# Design review of a minibinder against a bacterial HxlR-type protein

The starting design was a 64-residue minibinder that laid two helices against a bacterial HTH hxlR-type domain-containing protein.

Target sequence: MTEPKCCPLEILLSQLAGQWTLYILWVLYTNGSLRFGELRRKVDGISTKVLTDRLRMLEEIGMLHRHHEPTIPPQVTYTLTERANELSGALDNLYEIAVRWYGNSSQIT

Starting design: SRPMTINEINEISTRIKLAALRNAEDAMKSGASGATIRARLEELVLAFLYDWFAIKRYEKRKAQ

The two are predicted to dock like this:
Amino acid sequence: MTEPKCCPLEILLSQLAGQWTLYILWVLYTNGSLRFGELRRKVDGISTKVLTDRLRMLEEIGMLHRHHEPTIPPQVTYTLTERANELSGALDNLYEIAVRWYGNSSQIT
Amino acid sequence: SRPMTINEINEISTRIKLAALRNAEDAMKSGASGATIRARLEELVLAFLYDWFAIKRYEKRKAQ
């Protein structure tokens, strides 16, 4: 199977369809840079193994950066890349627009 | 009727996303019309929006 995928949207979304993946993006989009333990606590219900696997995959496909901080002890933090911020922002902006235009937007809190 | 747990939200959202993805891939592999392929891709985008919106509603409910 060597045919190139001809639909950029399918290529993008196929990488993100797995369980927990979009929730991880949402938490990082909302909170900014987080350490592993902070991220695990904020993604309700996720196991350590699943979080580890998803973070590795997301780093490999360019959705997040893994940063080594020169602290004592050393700390690792995770942040969204520019591309992941763009994607998450598009999803969030569409939600906010829809609620503002057609919902009781004052009650979306 | 109780609000859905996060595990229920994730399971349902993942099922919808994977079904939409499968349908879009099947349409492209079968050489379906451009209009059909576009419709399947729209459904895929909506599945992702559903997931994001469900997460957002869950988190807002939790924060109250």

Binder helix 1 ran past target E10, S14 and A17 and the loop carrying Q19 and W20. Helix 2 covered a largely hydrophobic target surface, including L13, L22, W26 and L91, with acidic D44, D92 and E96 nearby. All structures and binding effects were computed, and none was measured experimentally.

## 1. W52F and F53L

Relative to the starting design, W52F with F53L was predicted to make a far poorer binder. In helix 2, W52 had touched target L22, W26, Y29, S88 and L91 and hydrogen-bonded to D92. Phenylalanine lost that bond and the contacts with L22, Y29 and S88, while L53 kept target Y95 but lost L94. The smaller ring at 52 was a plausible cause, although neither mutation was tested alone.

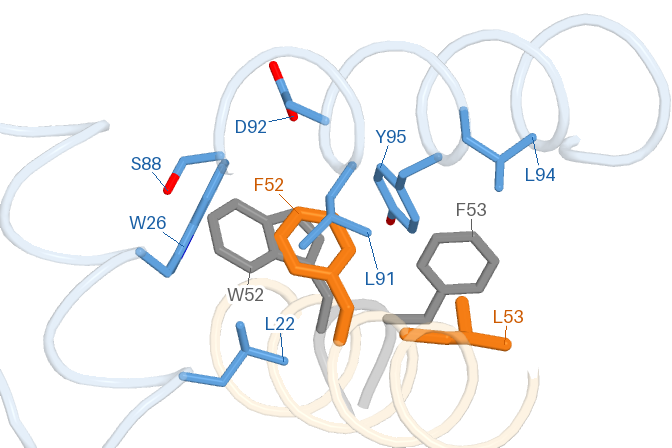
W52F and F53L near target W26, L91, D92 and Y95, with old side chains gray, new ones orange and target residues blue. The close-ups each come from a single predicted structure, whose polar contacts are dashed; the text follows the consensus of the predictions, so the two can differ.

## 2. E59D and Q64M

With E59D and Q64M swapped in, the binder ended up weaker in the prediction. Late in helix 2, E59 had hydrogen-bonded to target Y23 and rested against Y23 and W26, whereas the shorter aspartate only grazed W26. Binder position 64 made no lasting contact either way, so lost reach at 59 seemed the likelier explanation.

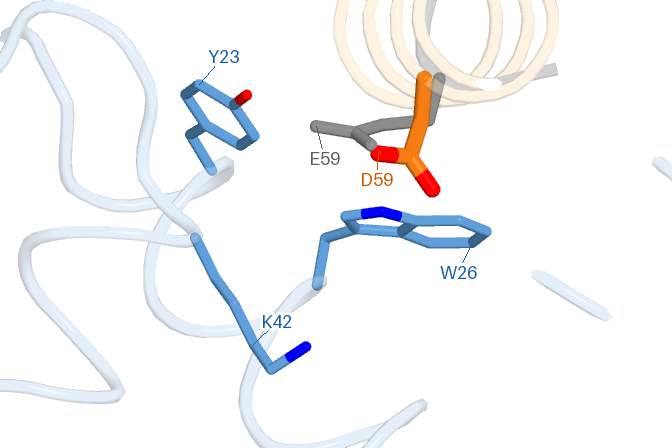
E59D beside target Y23, W26 and K42.

## 3. D51L

D51L was predicted to strongly disfavor complex formation. Both side chains lay against target L22 from helix 2. Leucine might have seemed the more natural partner for it, and the contacts did not explain the loss.

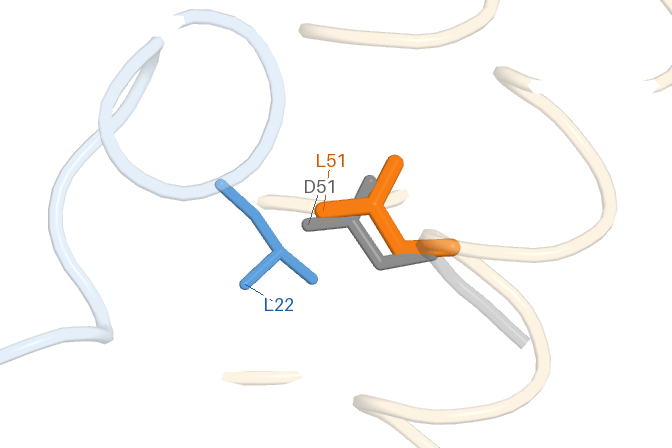
D51L beside target L22.

## 4. L41E and I55T

Relative to the running best, L41E with I55T made a far poorer binder in the model. In helix 2, L41 had met target C7 and E10, and I55 had covered target L22, Y23 and W26. The variant could not be placed reliably. A new negative charge near E10 and a smaller, polar side chain by the aromatic rings could each have contributed.

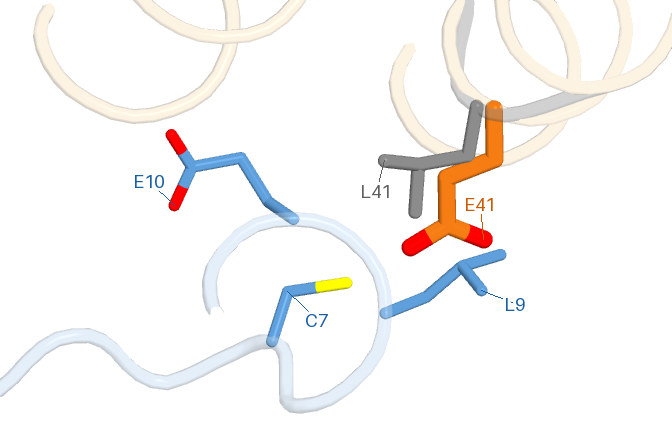
L41E overlaid on the earlier design's pose, near target C7, L9 and E10.

## 5. N10H

Swapping in N10H left the binder with weaker predicted binding. Histidine kept this helix 1 position's contacts with target Q19 and W20 and added Y23, but binder T14 came away from Q19. Accommodating the ring may have disturbed the fit along the target loop.

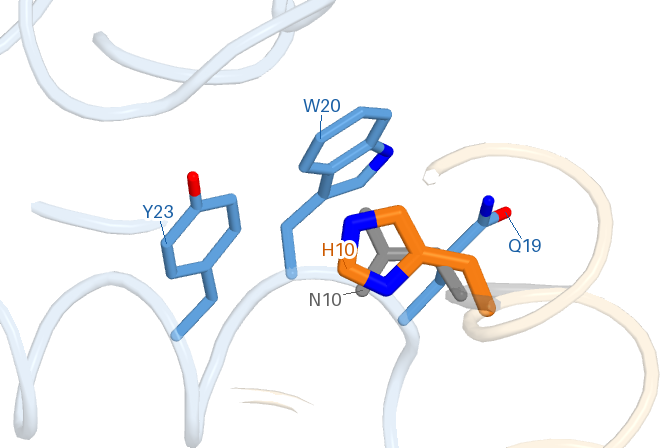
N10H beside target Q19, W20 and Y23.

## 6. N10Y and E11H

N10Y with E11H was expected to disfavor complex formation. Tyrosine also added target Y23 to Q19 and W20, and binder T14 again lost Q19. H11 gave up the glutamate's faint contact with Q19. The repeated pattern suggested that aromatic rings fitted poorly at binder position 10, although E11H could have contributed.

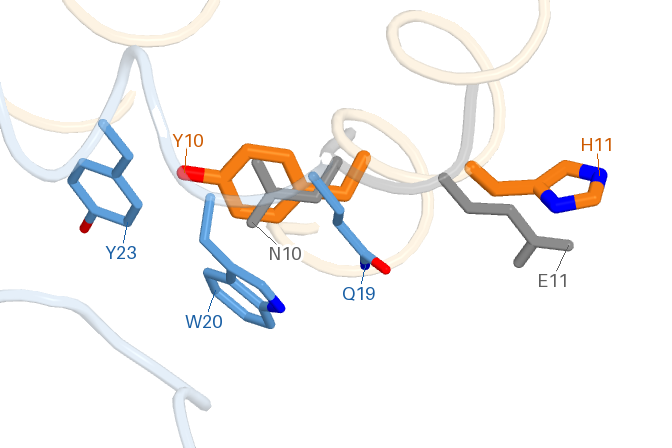
N10Y and E11H near target Q19, W20 and Y23.

## 7. I55F

Compared with the running best, I55F gave a roughly equivalent predicted binder. Phenylalanine covered target L22, Y23 and W26 as isoleucine had, while binder E59 lost its packing against Y23. The patch apparently accepted a larger hydrophobic group without rewarding it, and I55 was retained.

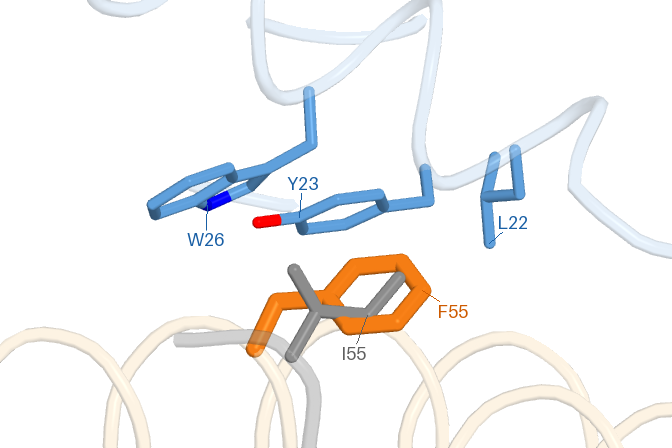
I55F against target L22, Y23 and W26.

## 8. L21Y

With L21Y in place, the binder was computed to be weaker. Both residues touched target E10 and S14 from helix 1. The bulkier tyrosine found no new partner, and the contacts offered no clear reason for the decline.

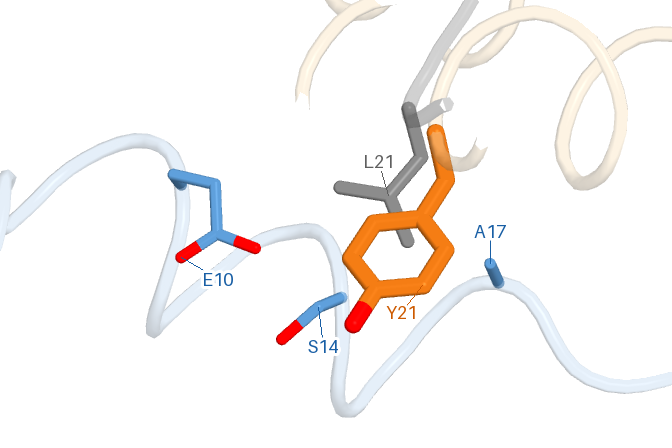
L21Y near target E10, S14 and A17.

## 9. F48H

F48H strongly disfavored complex formation in the prediction. From the middle of helix 2, F48 had nestled among target L13, L16, A17 and L22. No dependable binding arrangement emerged with histidine, probably because its polar ring nitrogens were costly to bury among those nonpolar side chains.

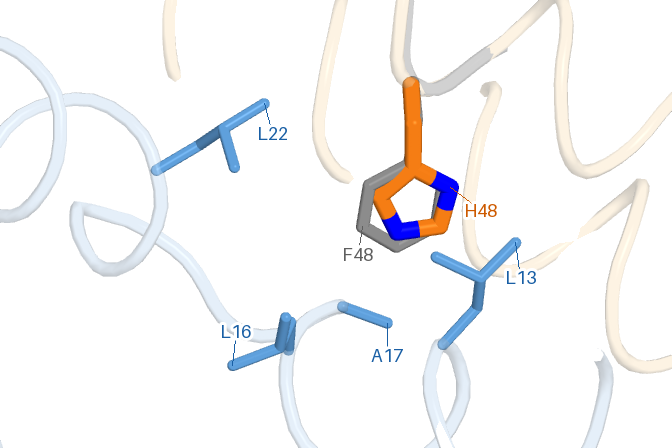
F48H overlaid on the earlier design's pose, among target L13, L16, A17 and L22.

## 10. M28I and F53A

Relative to the running best, M28I with F53A was predicted to make a better binder. In helix 1, I28 kept methionine's contact with target E10 and added C7. In helix 2, A53 still touched target Y95 but no longer reached L94. Branched isoleucine may have fitted more snugly, or removing the ring may have eased crowding, but the effects were not separated. Both mutations were carried forward.

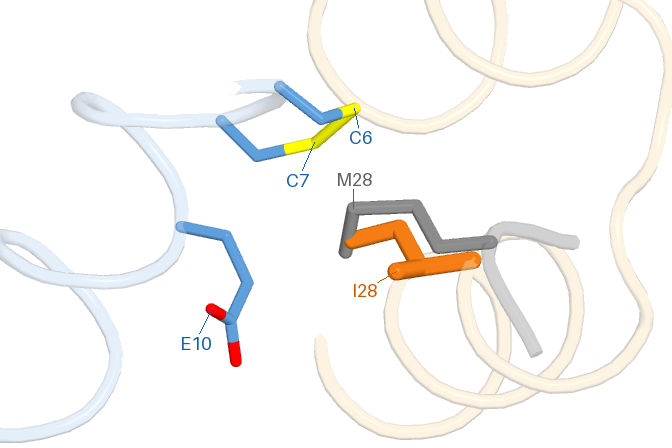
M28I beside target C6, C7 and E10.

## 11. V45F

Swapping in V45F produced a weaker binder in the model. Valine in helix 2 had touched target L9, whereas phenylalanine met L91 and L94 instead. Binder L49 already covered those leucines, so the ring may have traded a useful contact for a redundant one.

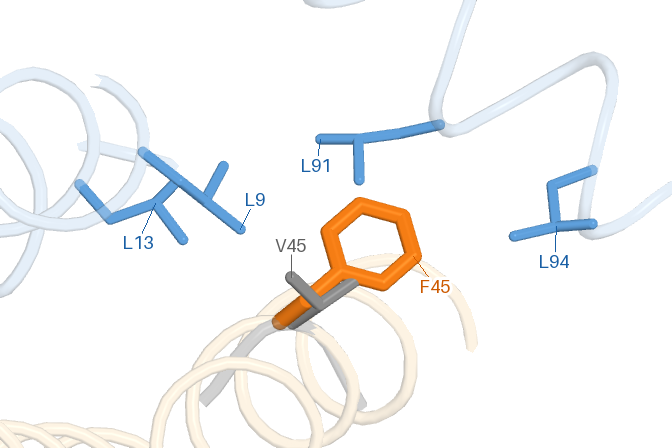
V45F among target L9, L13, L91 and L94.

## 12. E25Q

E25Q was predicted to favor complex formation. In helix 1, E25 had held a negative charge close to target E10. Glutamine, similar in size but neutral, kept the packing and donated a hydrogen bond to E10, plausibly turning repulsion into attraction. Elsewhere, binder I6 gained target W20 and binder L21 lost E10. The mutation joined the running best.

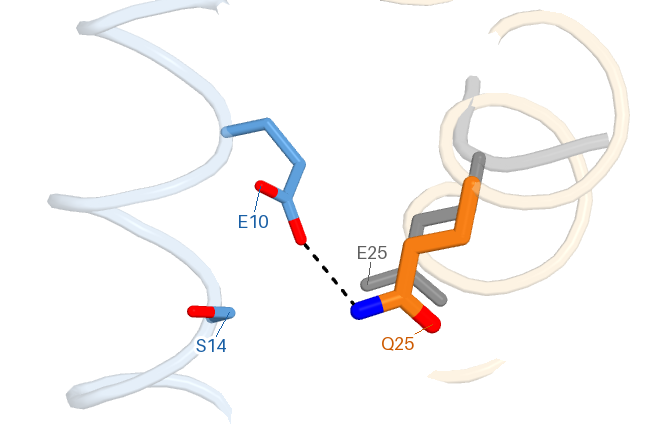
E25Q beside target E10 and S14.

## 13. I55M

Against the running best, I55M made a poorer predicted binder. Isoleucine in this background touched target Y23 and W26, and methionine reached L22 as well. The contacts alone did not account for the result, though ordering a more flexible side chain may have carried a cost.

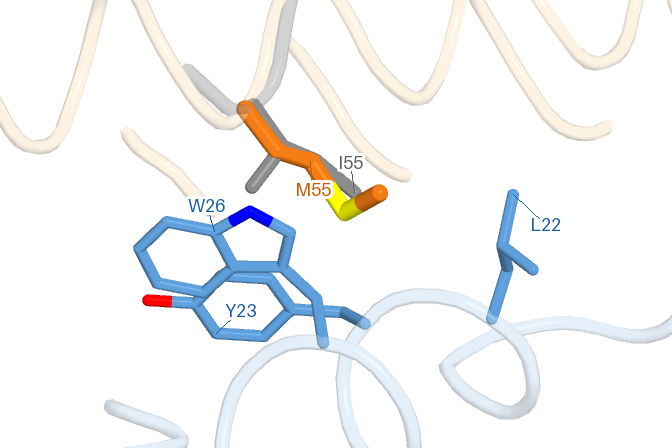
I55M against target L22, Y23 and W26.

## 14. W52K and E59L

With W52K and E59L swapped in, predicted binding ended up far weaker, and the complex could not be modelled with confidence. Lysine lacked the broad ring that W52 had set against target W26, Y29 and L91, and leucine could not replace E59's hydrogen bond to target Y23. Both variants lacking W52 thus fared badly, though each carried a second mutation.

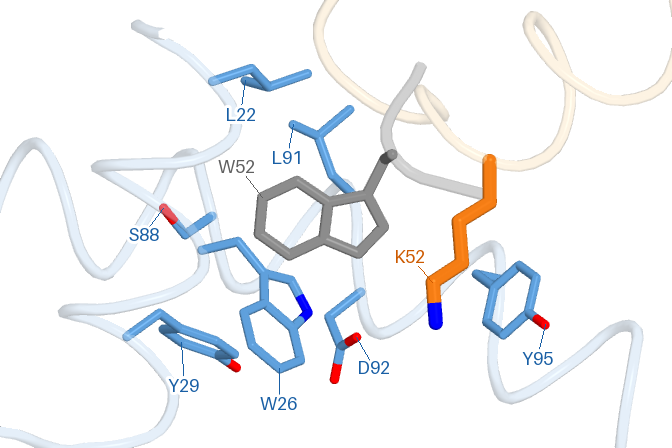
W52K overlaid on the earlier design's pose, near target W26, Y29, L91 and D92.

## 15. K17R and K56E

K17R with K56E was expected to strongly disfavor complex formation. In helix 2, K56 had formed salt bridges with target D92 and E96. Glutamate lost both, along with the Y95 contact, and put a like charge near D92. In helix 1, K17 had rested on target A17, and arginine hydrogen-bonded to the backbone of A17 and G18. Binder I6 also lost target W20, and binder N10 lost a hydrogen bond to that residue's backbone. Charge reversal was the likeliest cause, but it was not isolated.

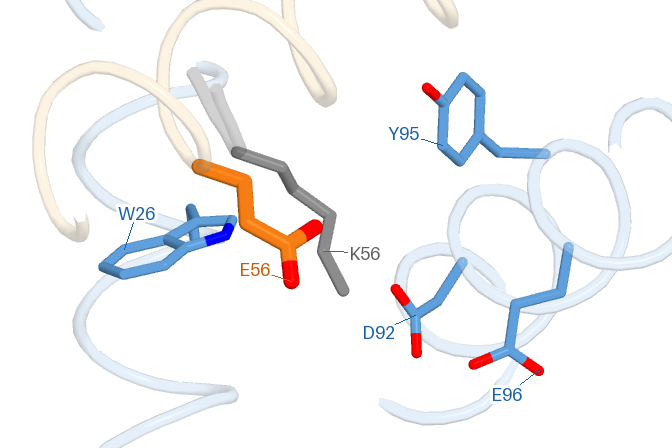
K56E near target W26, D92, Y95 and E96.

## 16. N10L

Relative to the running best, N10L made a better binder in the prediction. Leucine stayed against target Q19 and W20 but gave up the hydrogen bond to the W20 backbone. Binder K17 gained a bond to the target G18 backbone, while binder I6 lost W20. A nonpolar side chain of modest size may have suited the tryptophan better than asparagine or either ring had. N10L was carried forward.

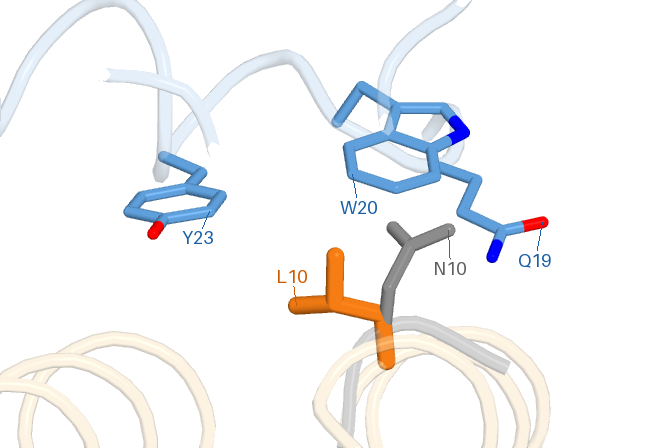
N10L beside target Q19, W20 and Y23.

## 17. E59M

With E59M swapped in, the design was predicted to bind much like the running best. Methionine lost the hydrogen bond to target Y23 but still lay against Y23 and W26. Alongside the aspartate variant, this suggested that reach mattered more than charge here. E59 was retained.

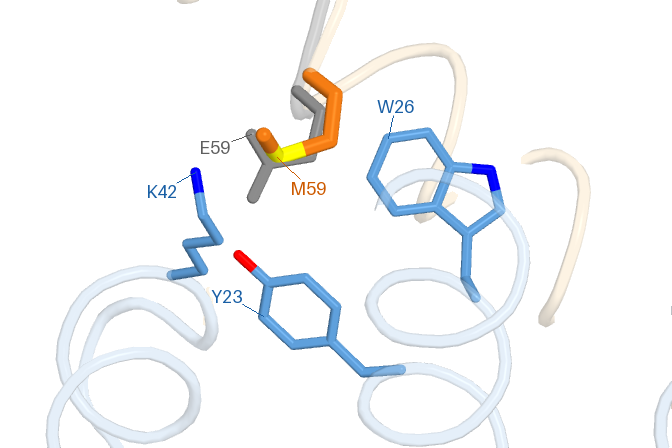
E59M beside target Y23, W26 and K42.

## The final design and the target's preferences

The best design overall carried N10L, E25Q, M28I and F53A. It was predicted to bind far better than the start, with a confidently modelled interface.

Final design: SRPMTINEILEISTRIKLAALRNAQDAIKSGASGATIRARLEELVLAFLYDWAAIKRYEKRKAQ

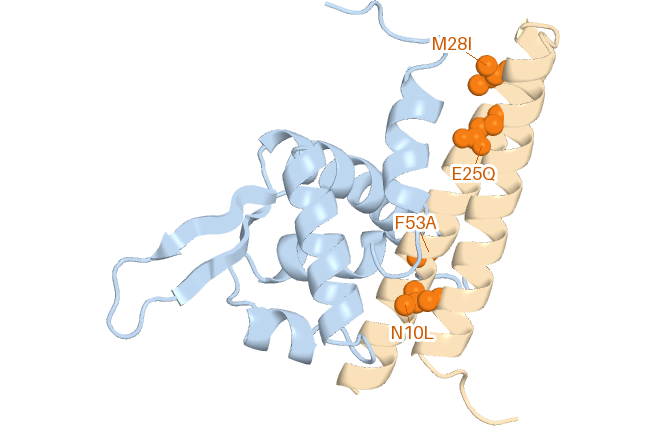
The whole final complex, with the target pale blue, the binder pale orange and side chains that differ from the start as orange spheres.

The predictions favored a hydrophobic core on binder helix 2, with F48 among the target's leucines, W52 spanning target W26 to D92, and isoleucine or phenylalanine at 55. Around it, they favored L41, a compact V45, aspartate at 51, a positive K56 facing target D92 and E96, and a long side chain at 59. On helix 1, they preferred leucine at 10 and 21 and a neutral hydrogen-bond donor at 25. I28 and A53 were supported only as a pair, and the evidence for L41, W52 and K56 also came from double mutations.

The predictions argued against acidic side chains facing target E10 or D92, a polar ring at binder position 48, aromatic rings at 10, 21 or 45, leucine at 51 and methionine at 55. Touching more target residues did not by itself improve predicted binding.